Q: The target is an HPt domain-containing protein from Clostridium, and the binder is a nanobody, numbered sequentially along its chain.

Target: MNFNCKYDIIGFSTDLGLSIKEISELYYELINELNLALLELKTLVDGQDYTKIQNIIHNIKGVSGNYRINDIYNETTRINDLLSSNDYSTLKKDLTNLFAICIDAQNEIRFFFEQALKIKLLI

Starting nanobody: QLQLVESGGGLVQAGGSLRLSCTASGSYDLLGWFRQGPGKEREFVAYINLRWGRSYYADSVKGRFTISRDNAKNTLYLQMNSLKSEDTAVYYCAAVRFGIGSSSRVWGKGTRVTVSS

Backbone model:
């Protein structure tokens, strides 16, 4: 298990003046909201409601940028640009890839806090 | 220049209640309260995430303090019940705006709360 995280959680904590424990609540809230958005996207992936899909993608982009989850932010930006150009040719594949990226991000975030808070408790 | 203005501080007996207010207009991602007791570093009290409306509290105040927002008045509140002498502090309102790769935080000037035994 790696204590370091590919996302800038420590920098976010420092900039907000919140402890790692306090920041963890913001990230757990993000993970819960992200899972709700992904569930909704899964109900839409085989359809043609591109406007609804884009609204959800835009929301995920915004929150991932705010929480410094750069790989989700980059992928949702790319998908949003394609949707804005009415290019749906790779959409199902792109959404499937986004689901995988989001699962990995959640695991990375969870493992960071489990290690950081466990280490803090041993002090 | 944006400023946060706290009010509602004062002297109160232990076990009493007080409600703090903070006027904060504009677009922020978190609103919250911090406090600084005599000879101590500033510490977190409570925040509310404005996107989802969820509140979080420091363990020392959980169950006694309630944070809330009146969007129509652009006002953040802290209801403080069952006050203890250790709650004596200057209370600061804080507003945070998230940004990609950066964030900013604005502090109020503070309001003093003194809890007497």
């Amino acid at each position: 298990m790696n204590f370091n995280c590919k996302y800038d959680i420590i920098g976010f904590s420092t900039d907000l003046g919140l402890s790692i424990k306090e920041i963890s609540e913001l990230y757990y809230e993000l993970i819960n909201e992200l899972n709700l958005a992904l569930l909704e996207l899964k109900t839409l992936v085989d359809g043609q409601d591109y406007t609804k899909i884009q609204n959800i993608i835009h929301n995920i982009k915004g929150v991932s940028g705010n929480y410094r989850i750069n790989d989700i932010y980059n992928e949702t930006t790319r998908i949003n640009d394609l949707l804005s150009s009415n290019d749906y040719s790779t959409l199902k594949k792109d959404l499937t890839n986004l689901f995988a990226i989001c699962i990995d991000a959640q695991n990375e975030i969870r493992f960071f806090f489990e290690q950081a808070l466990k280490i803090k408790l041993l002090i | 220049q944006l400023q946060l203005v706290e009010s509602g501080g004062g002297l109160v007996q232990a076990g009493g209640s007080l409600r703090l207010s903070c006027t904060a207009s504009g677009s922020y991602d978190l609103l919250g309260w911090f406090r600084q007791g005599p000879g101590k570093e500033r510490e977190f009290v409570a925040y509310i995430n404005l996107r989802w409306g969820r509140s979080y509290y420091a363990d020392s105040v959980k169950g006694r303090f309630t944070i809330s927002r009146d969007n129509a008045k652009n006002t953040l509140y802290l209801q403080m019940n069952s006050l203890k002498s250790e709650d004596t502090a200057v209370y600061y309102c804080a507003a945070v705006r998230f940004g990609i790769g950066s964030s900013s935080r604005v502090w109020g000037k503070g309001t003093r709360v003194t809890v007497s035994s």

A: All structures and outcomes here are computed predictions, not laboratory measurements.

Q: The first round makes R54K and S55A in the binder. R54 rests against target E29, while S55 has no steady contact. What happens?

A: The pair is predicted to strengthen binding greatly and gives the new working design. K54 adds a salt bridge to E29. Nearby, binder R51 gains a salt bridge and W52 a hydrogen bond, both to target E33, although binder N49 lets go of E29. Better pairing with this acidic helix probably helps, but neither replacement can be credited alone.

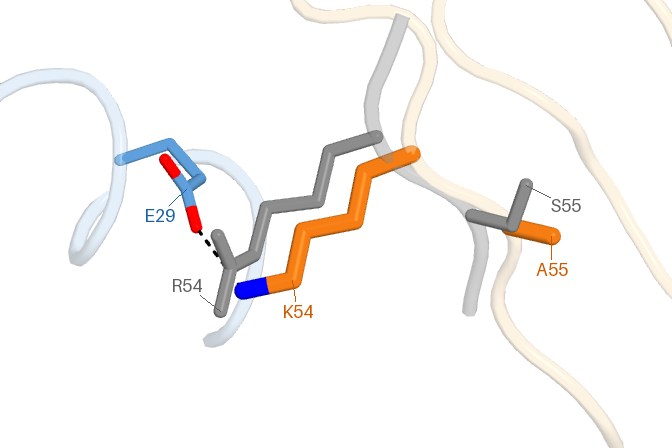
R54K and S55A beside target E29, with old side chains gray, new ones orange and target residues blue. Here and below, any dashes link polar atoms that lie close in one sampled model; the description keeps to bonds found in a majority of the models.

Q: What about W52R with R105Y? W52 lies against target L26, E29, L30 and Y67 and hydrogen-bonds to E33; R105 bonds to the target's L16 backbone.

A: The predicted effect is strongly negative, so neither is kept. No reliable pose emerges, though arginine plausibly suits that largely hydrophobic patch less than a broad ring does.

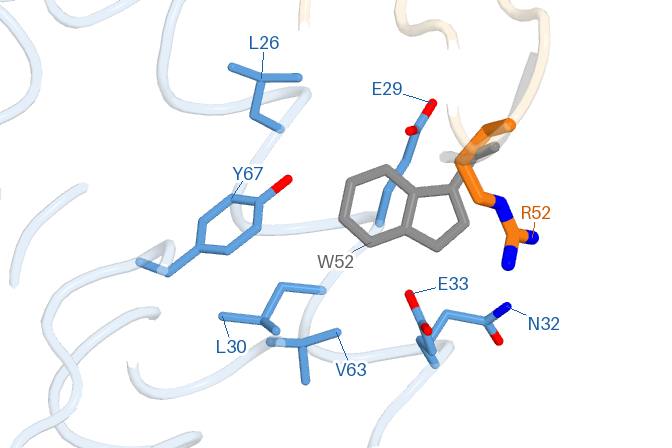
W52R among target L26, E29, L30, E33 and Y67.

Q: Next, Y47D joins R105N, at that same backbone-bonding position. Y47 touches target L18 and L26 and hydrogen-bonds to the E22 backbone.

A: This variant is predicted to bind far worse and cannot be placed with confidence. Aspartate would bring negative charge close to leucines and a glutamate, a likely mismatch, though losing R105 may also count.

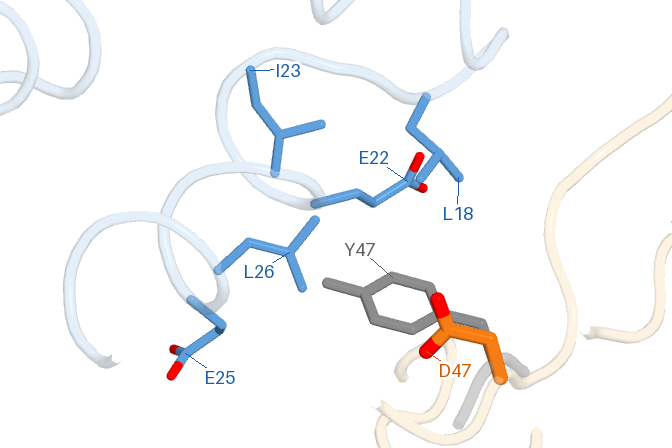
Y47D laid onto the earlier pose, near target L18, E22 and L26.

Q: And R51E with Y56V? R51 forms a salt bridge with target E33, hydrogen-bonds to N59 and touches V63; Y56 leans on target E25.

A: Together they are predicted to be very damaging. E51 only grazes N59, V56 touches target E25 and L26, and binder Y47 loses its backbone bond. Reversing the charge beside E33 probably turns attraction into repulsion.

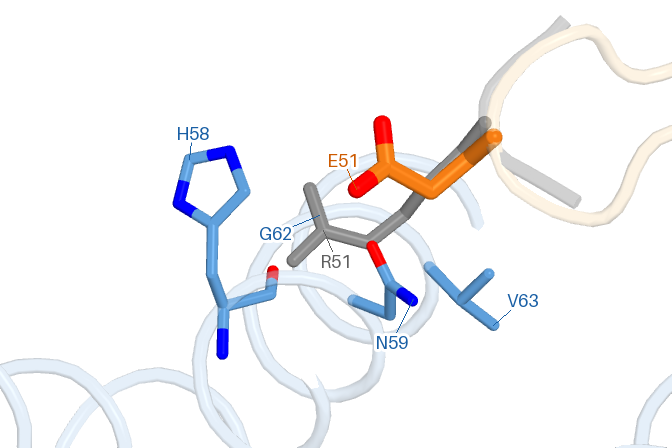
R51E near target N59 and V63, with the old binder laid onto the new pose.

Q: How do Y47H and F98W fare? Y47 meets target L18, E22 and L26, and F98 sits among target F12, L16, N66 and Y67.

A: They are predicted to weaken binding sharply. With no dependable pose and two rings changed together, the cause is unclear.

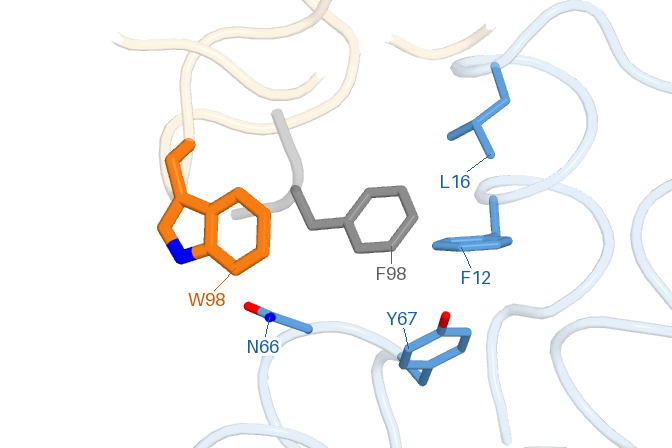
F98W overlaid on the earlier pose, with target F12, L16, N66 and Y67.

Q: What does F98W do alone, starting from those same four contacts?

A: It is predicted to be highly damaging by itself. The pose is again uncertain, but a reasonable inference is that tryptophan is too bulky for this pocket.

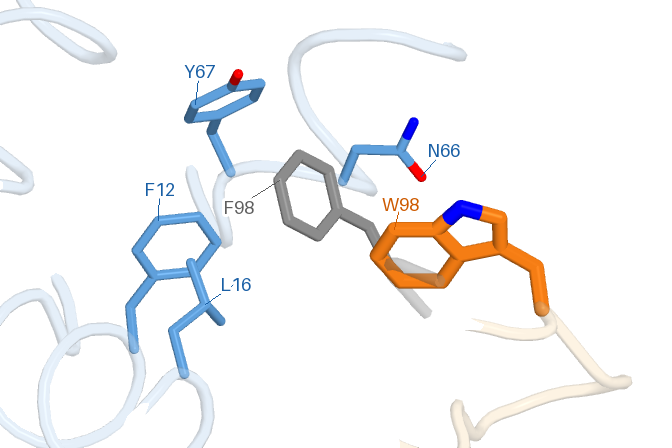
The single replacement F98W on the earlier pose, among target F12, L16, N66 and Y67.

Q: The next round combines W52L and K54R. W52 spans target L26, E29, L30, E33 and Y67, and K54 pairs with target E29.

A: The predicted effect is heavily negative, and no trustworthy pose results. Leucine offers less surface than tryptophan and no side-chain hydrogen bond for E33, which may explain the loss.

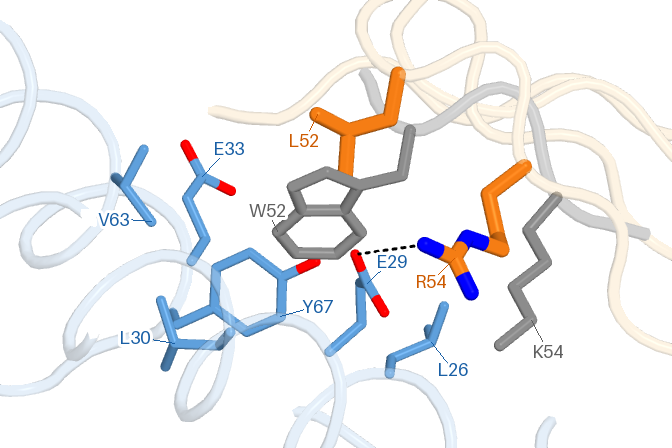
W52L and K54R facing target L26, E29, L30, E33 and Y67.

Q: Suppose K54R comes with S103T instead. K54 has its E29 salt bridge, and S103 hydrogen-bonds to target R68.

A: That is predicted to be tolerated, with essentially no change, and the working design stays. R54 keeps the salt bridge, while T103 trades the R68 bond for contact with target L16. Either positive residue seems workable at 54, which casts suspicion on W52L in the previous round.

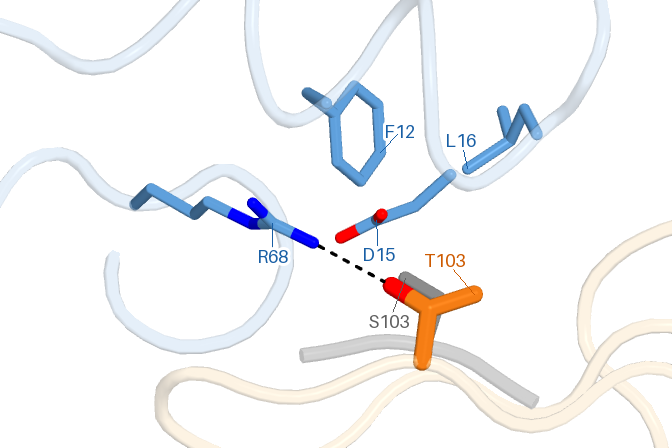
S103T near target F12, D15, L16 and R68.

Q: What about L30I with F98W? Binder L30 touches target L16 and L26, and F98 occupies the pocket by target F12 and Y67.

A: The variant is predicted to bind much worse, without a credible pose. F98W alone has a similar outcome, so this says little about isoleucine.

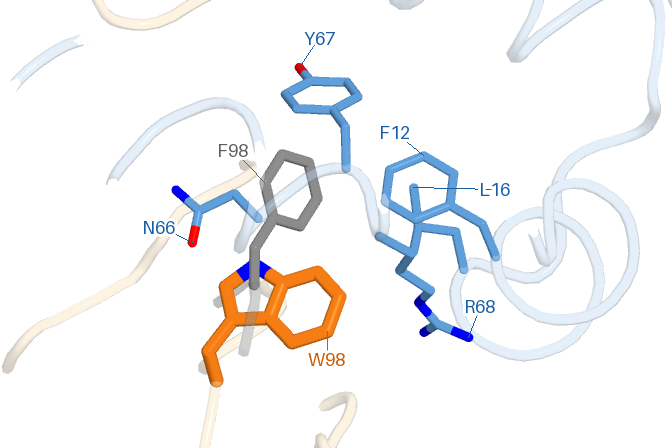
F98W superimposed on the earlier pose, beside target F12, L16, N66, Y67 and R68.

Q: Now come Y56H and S102D. Y56 rests on target E25, and S102 just brushes target D15 and R68.

A: These are predicted to weaken binding. H56 keeps E25 and hydrogen-bonds to target E29, while D102 hardly reaches R68. Binder N49 regains E29, but R51 and W52 lose their bonds to target E33. That reverses much of the first round's rearrangement, suggesting the E33 bonds matter.

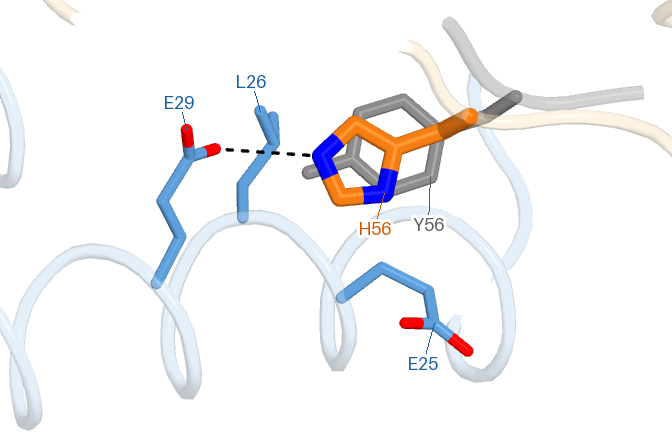
Y56H alongside target E25, L26 and E29.

Q: How about L30H with R51Y? Binder L30 lies on target L16 and L26, and R51 reaches target E33, N59 and V63.

A: The pair is predicted to be severely damaging, leaving the placement uncertain. A polar ring among leucines and the loss of the charge facing E33 are both plausible causes.

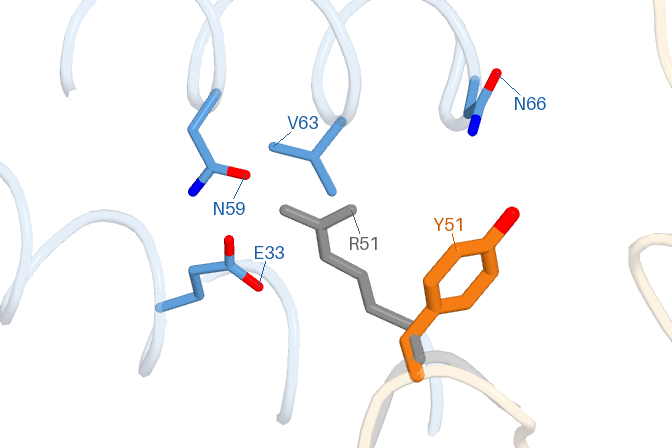
R51Y set onto the earlier pose, near target E33, N59, V63 and N66.

Q: And W52R with G99R? W52 covers the patch around target L26 and Y67, while G99 skims target G65 and N66.

A: The predicted effect is negative and large. There is no reliable pose to interpret, but losing the tryptophan is again suspect, and arginine might crowd the space around the former glycine.

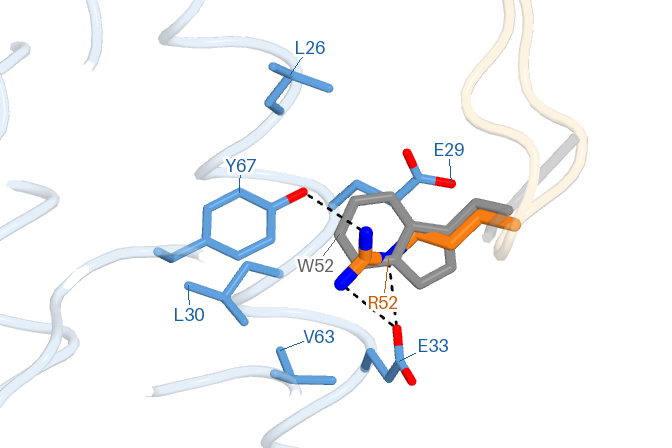
W52R with target L26, E29, L30, E33, V63 and Y67.

Q: What follows from Y47V and G101W? Y47 holds target L18, L26 and the E22 backbone; G101 scarcely meets target R68.

A: This design is predicted to bind worse and is set aside. W101 settles against target R68, N70 and Y73, but V47 has no lasting contact. The added surface apparently fails to make up for the tyrosine.

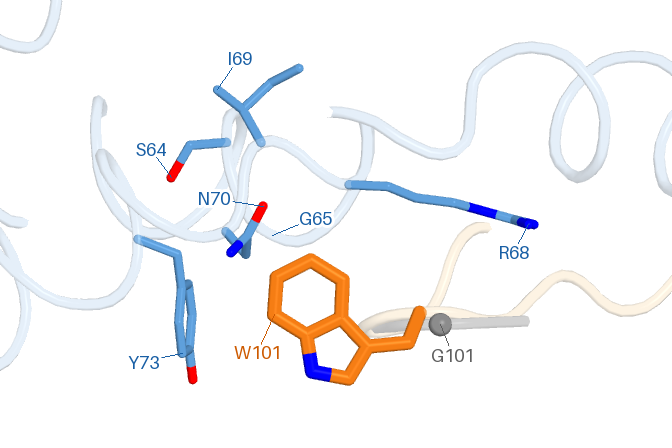
G101W beside target R68, N70 and Y73.

Q: Next is I100P alone. I100 sits against target G65 and Y73.

A: It is predicted to be advantageous and enters the working design. P100 only brushes G65, so the contacts do not explain the gain. Proline may stiffen the loop in a suitable shape.

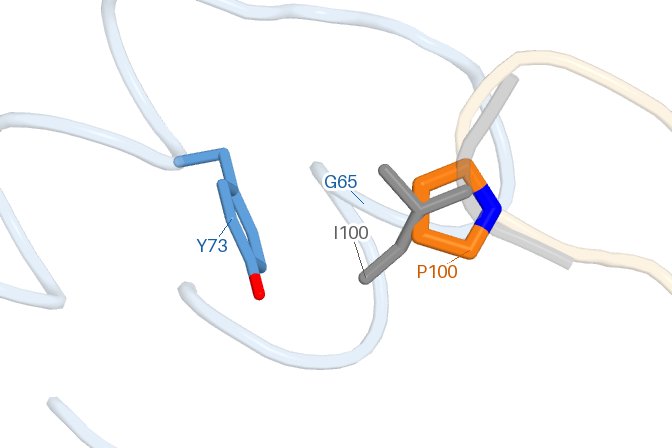
I100P next to target G65 and Y73.

Q: From there, what do W52L and K54Y do? W52 now touches target V63 as well as L26, E29, L30, E33 and Y67, and K54 still pairs with target E29.

A: They are predicted to weaken binding greatly and are dropped. L52 merely grazes E33, and Y54 touches E29 without a salt bridge. Binder L30, F34 and Y47 also lose interactions, suggesting that the wider interface loosens.

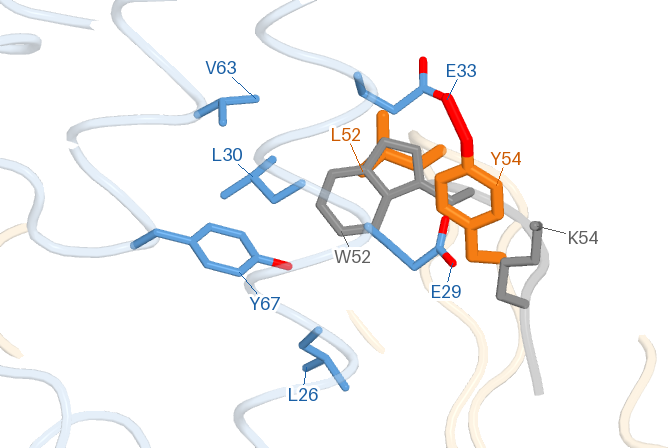
W52L and K54Y opposite target L26, E29, E33, V63 and Y67.

Q: What about N49S with F98L? N49 touches target L26 and hydrogen-bonds to Y67; F98 contacts target F12, L16, N66 and Y67.

A: The predicted effect is positive, and both are carried forward. S49 has only a glancing contact with L26, L98 keeps F12, N66 and Y67, and binder P100 now rests on target Y73. Smaller side chains may let the loop seat better, though their separate contributions are unknown.

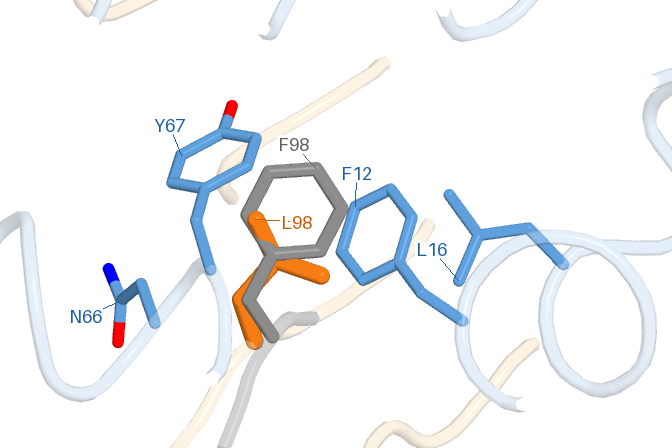
F98L amid target F12, L16, N66 and Y67.

Q: How does R51L fare? In this working design, R51 has its salt bridge to target E33 and touches V63.

A: It is predicted to bind far worse, with no dependable pose, so R51 stays. Leucine could offer hydrophobic contact but cannot pair with E33, which points to arginine's charge and reach as important.

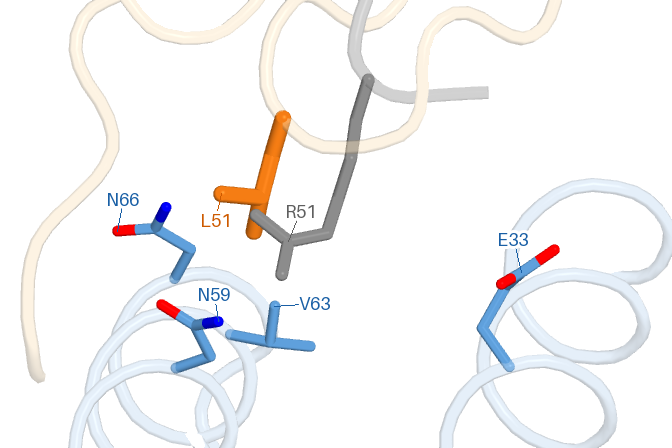
R51L near target E33, N59, V63 and N66.

Q: And S103K, where the serine hydrogen-bonds to target R68?

A: That is predicted to be very damaging and is not kept. The pose is unresolved, but a long, positive side chain could crowd or repel R68. This fits the earlier tolerance of small, neutral threonine.

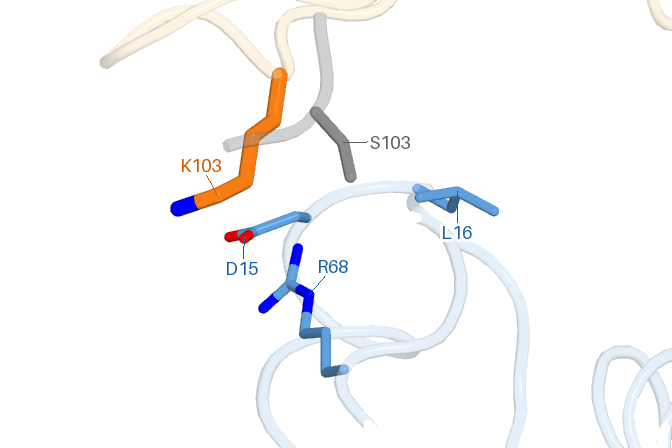
S103K placed on the earlier pose, by target D15, L16 and R68.

Q: Which design comes out best overall?

A: The one carrying N49S, R54K, S55A, F98L and I100P. It is predicted to bind far better than the start, with a confidently modelled interface.

Final nanobody: QLQLVESGGGLVQAGGSLRLSCTASGSYDLLGWFRQGPGKEREFVAYISLRWGKAYYADSVKGRFTISRDNAKNTLYLQMNSLKSEDTAVYYCAAVRLGPGSSSRVWGKGTRVTVSS

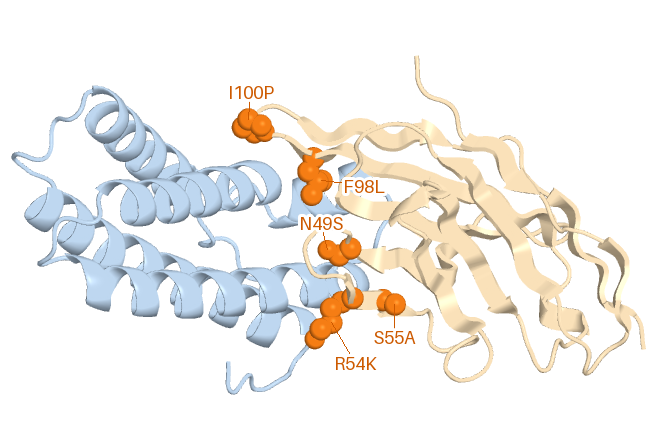
The whole final complex, with the target pale blue, the binder pale orange and side chains that differ from the start as orange spheres.

Q: So what does this target want from a binder?

A: The predictions favor positive side chains facing its acidic helix: arginine at binder position 51 for target E33, and lysine or arginine at 54 for target E29. Between them they favor tryptophan at 52, which covers target L26, L30, V63 and Y67 while hydrogen-bonding to E33. Tyrosine at 47 similarly combines hydrophobic contact with a bond to the target's E22 backbone, although both aromatics are only replaced alongside other changes.

Binder L30, F34, F44 and V96 cover the target's L16, L18 and L26 between them. Binder Y56 rests on target E25, binder D59 pairs with target K21, and binder R105 bonds to the target's L16 backbone. In the binder's long loop, the predictions favor leucine or phenylalanine at 98, proline at 100 and a small hydroxyl side chain at 103. Serine at 49 and alanine at 55 are supported only as parts of pairs.

They argue against tryptophan at 98, lysine at 103, removing the positive charge at 51, and giving up the large rings at 47 and 52.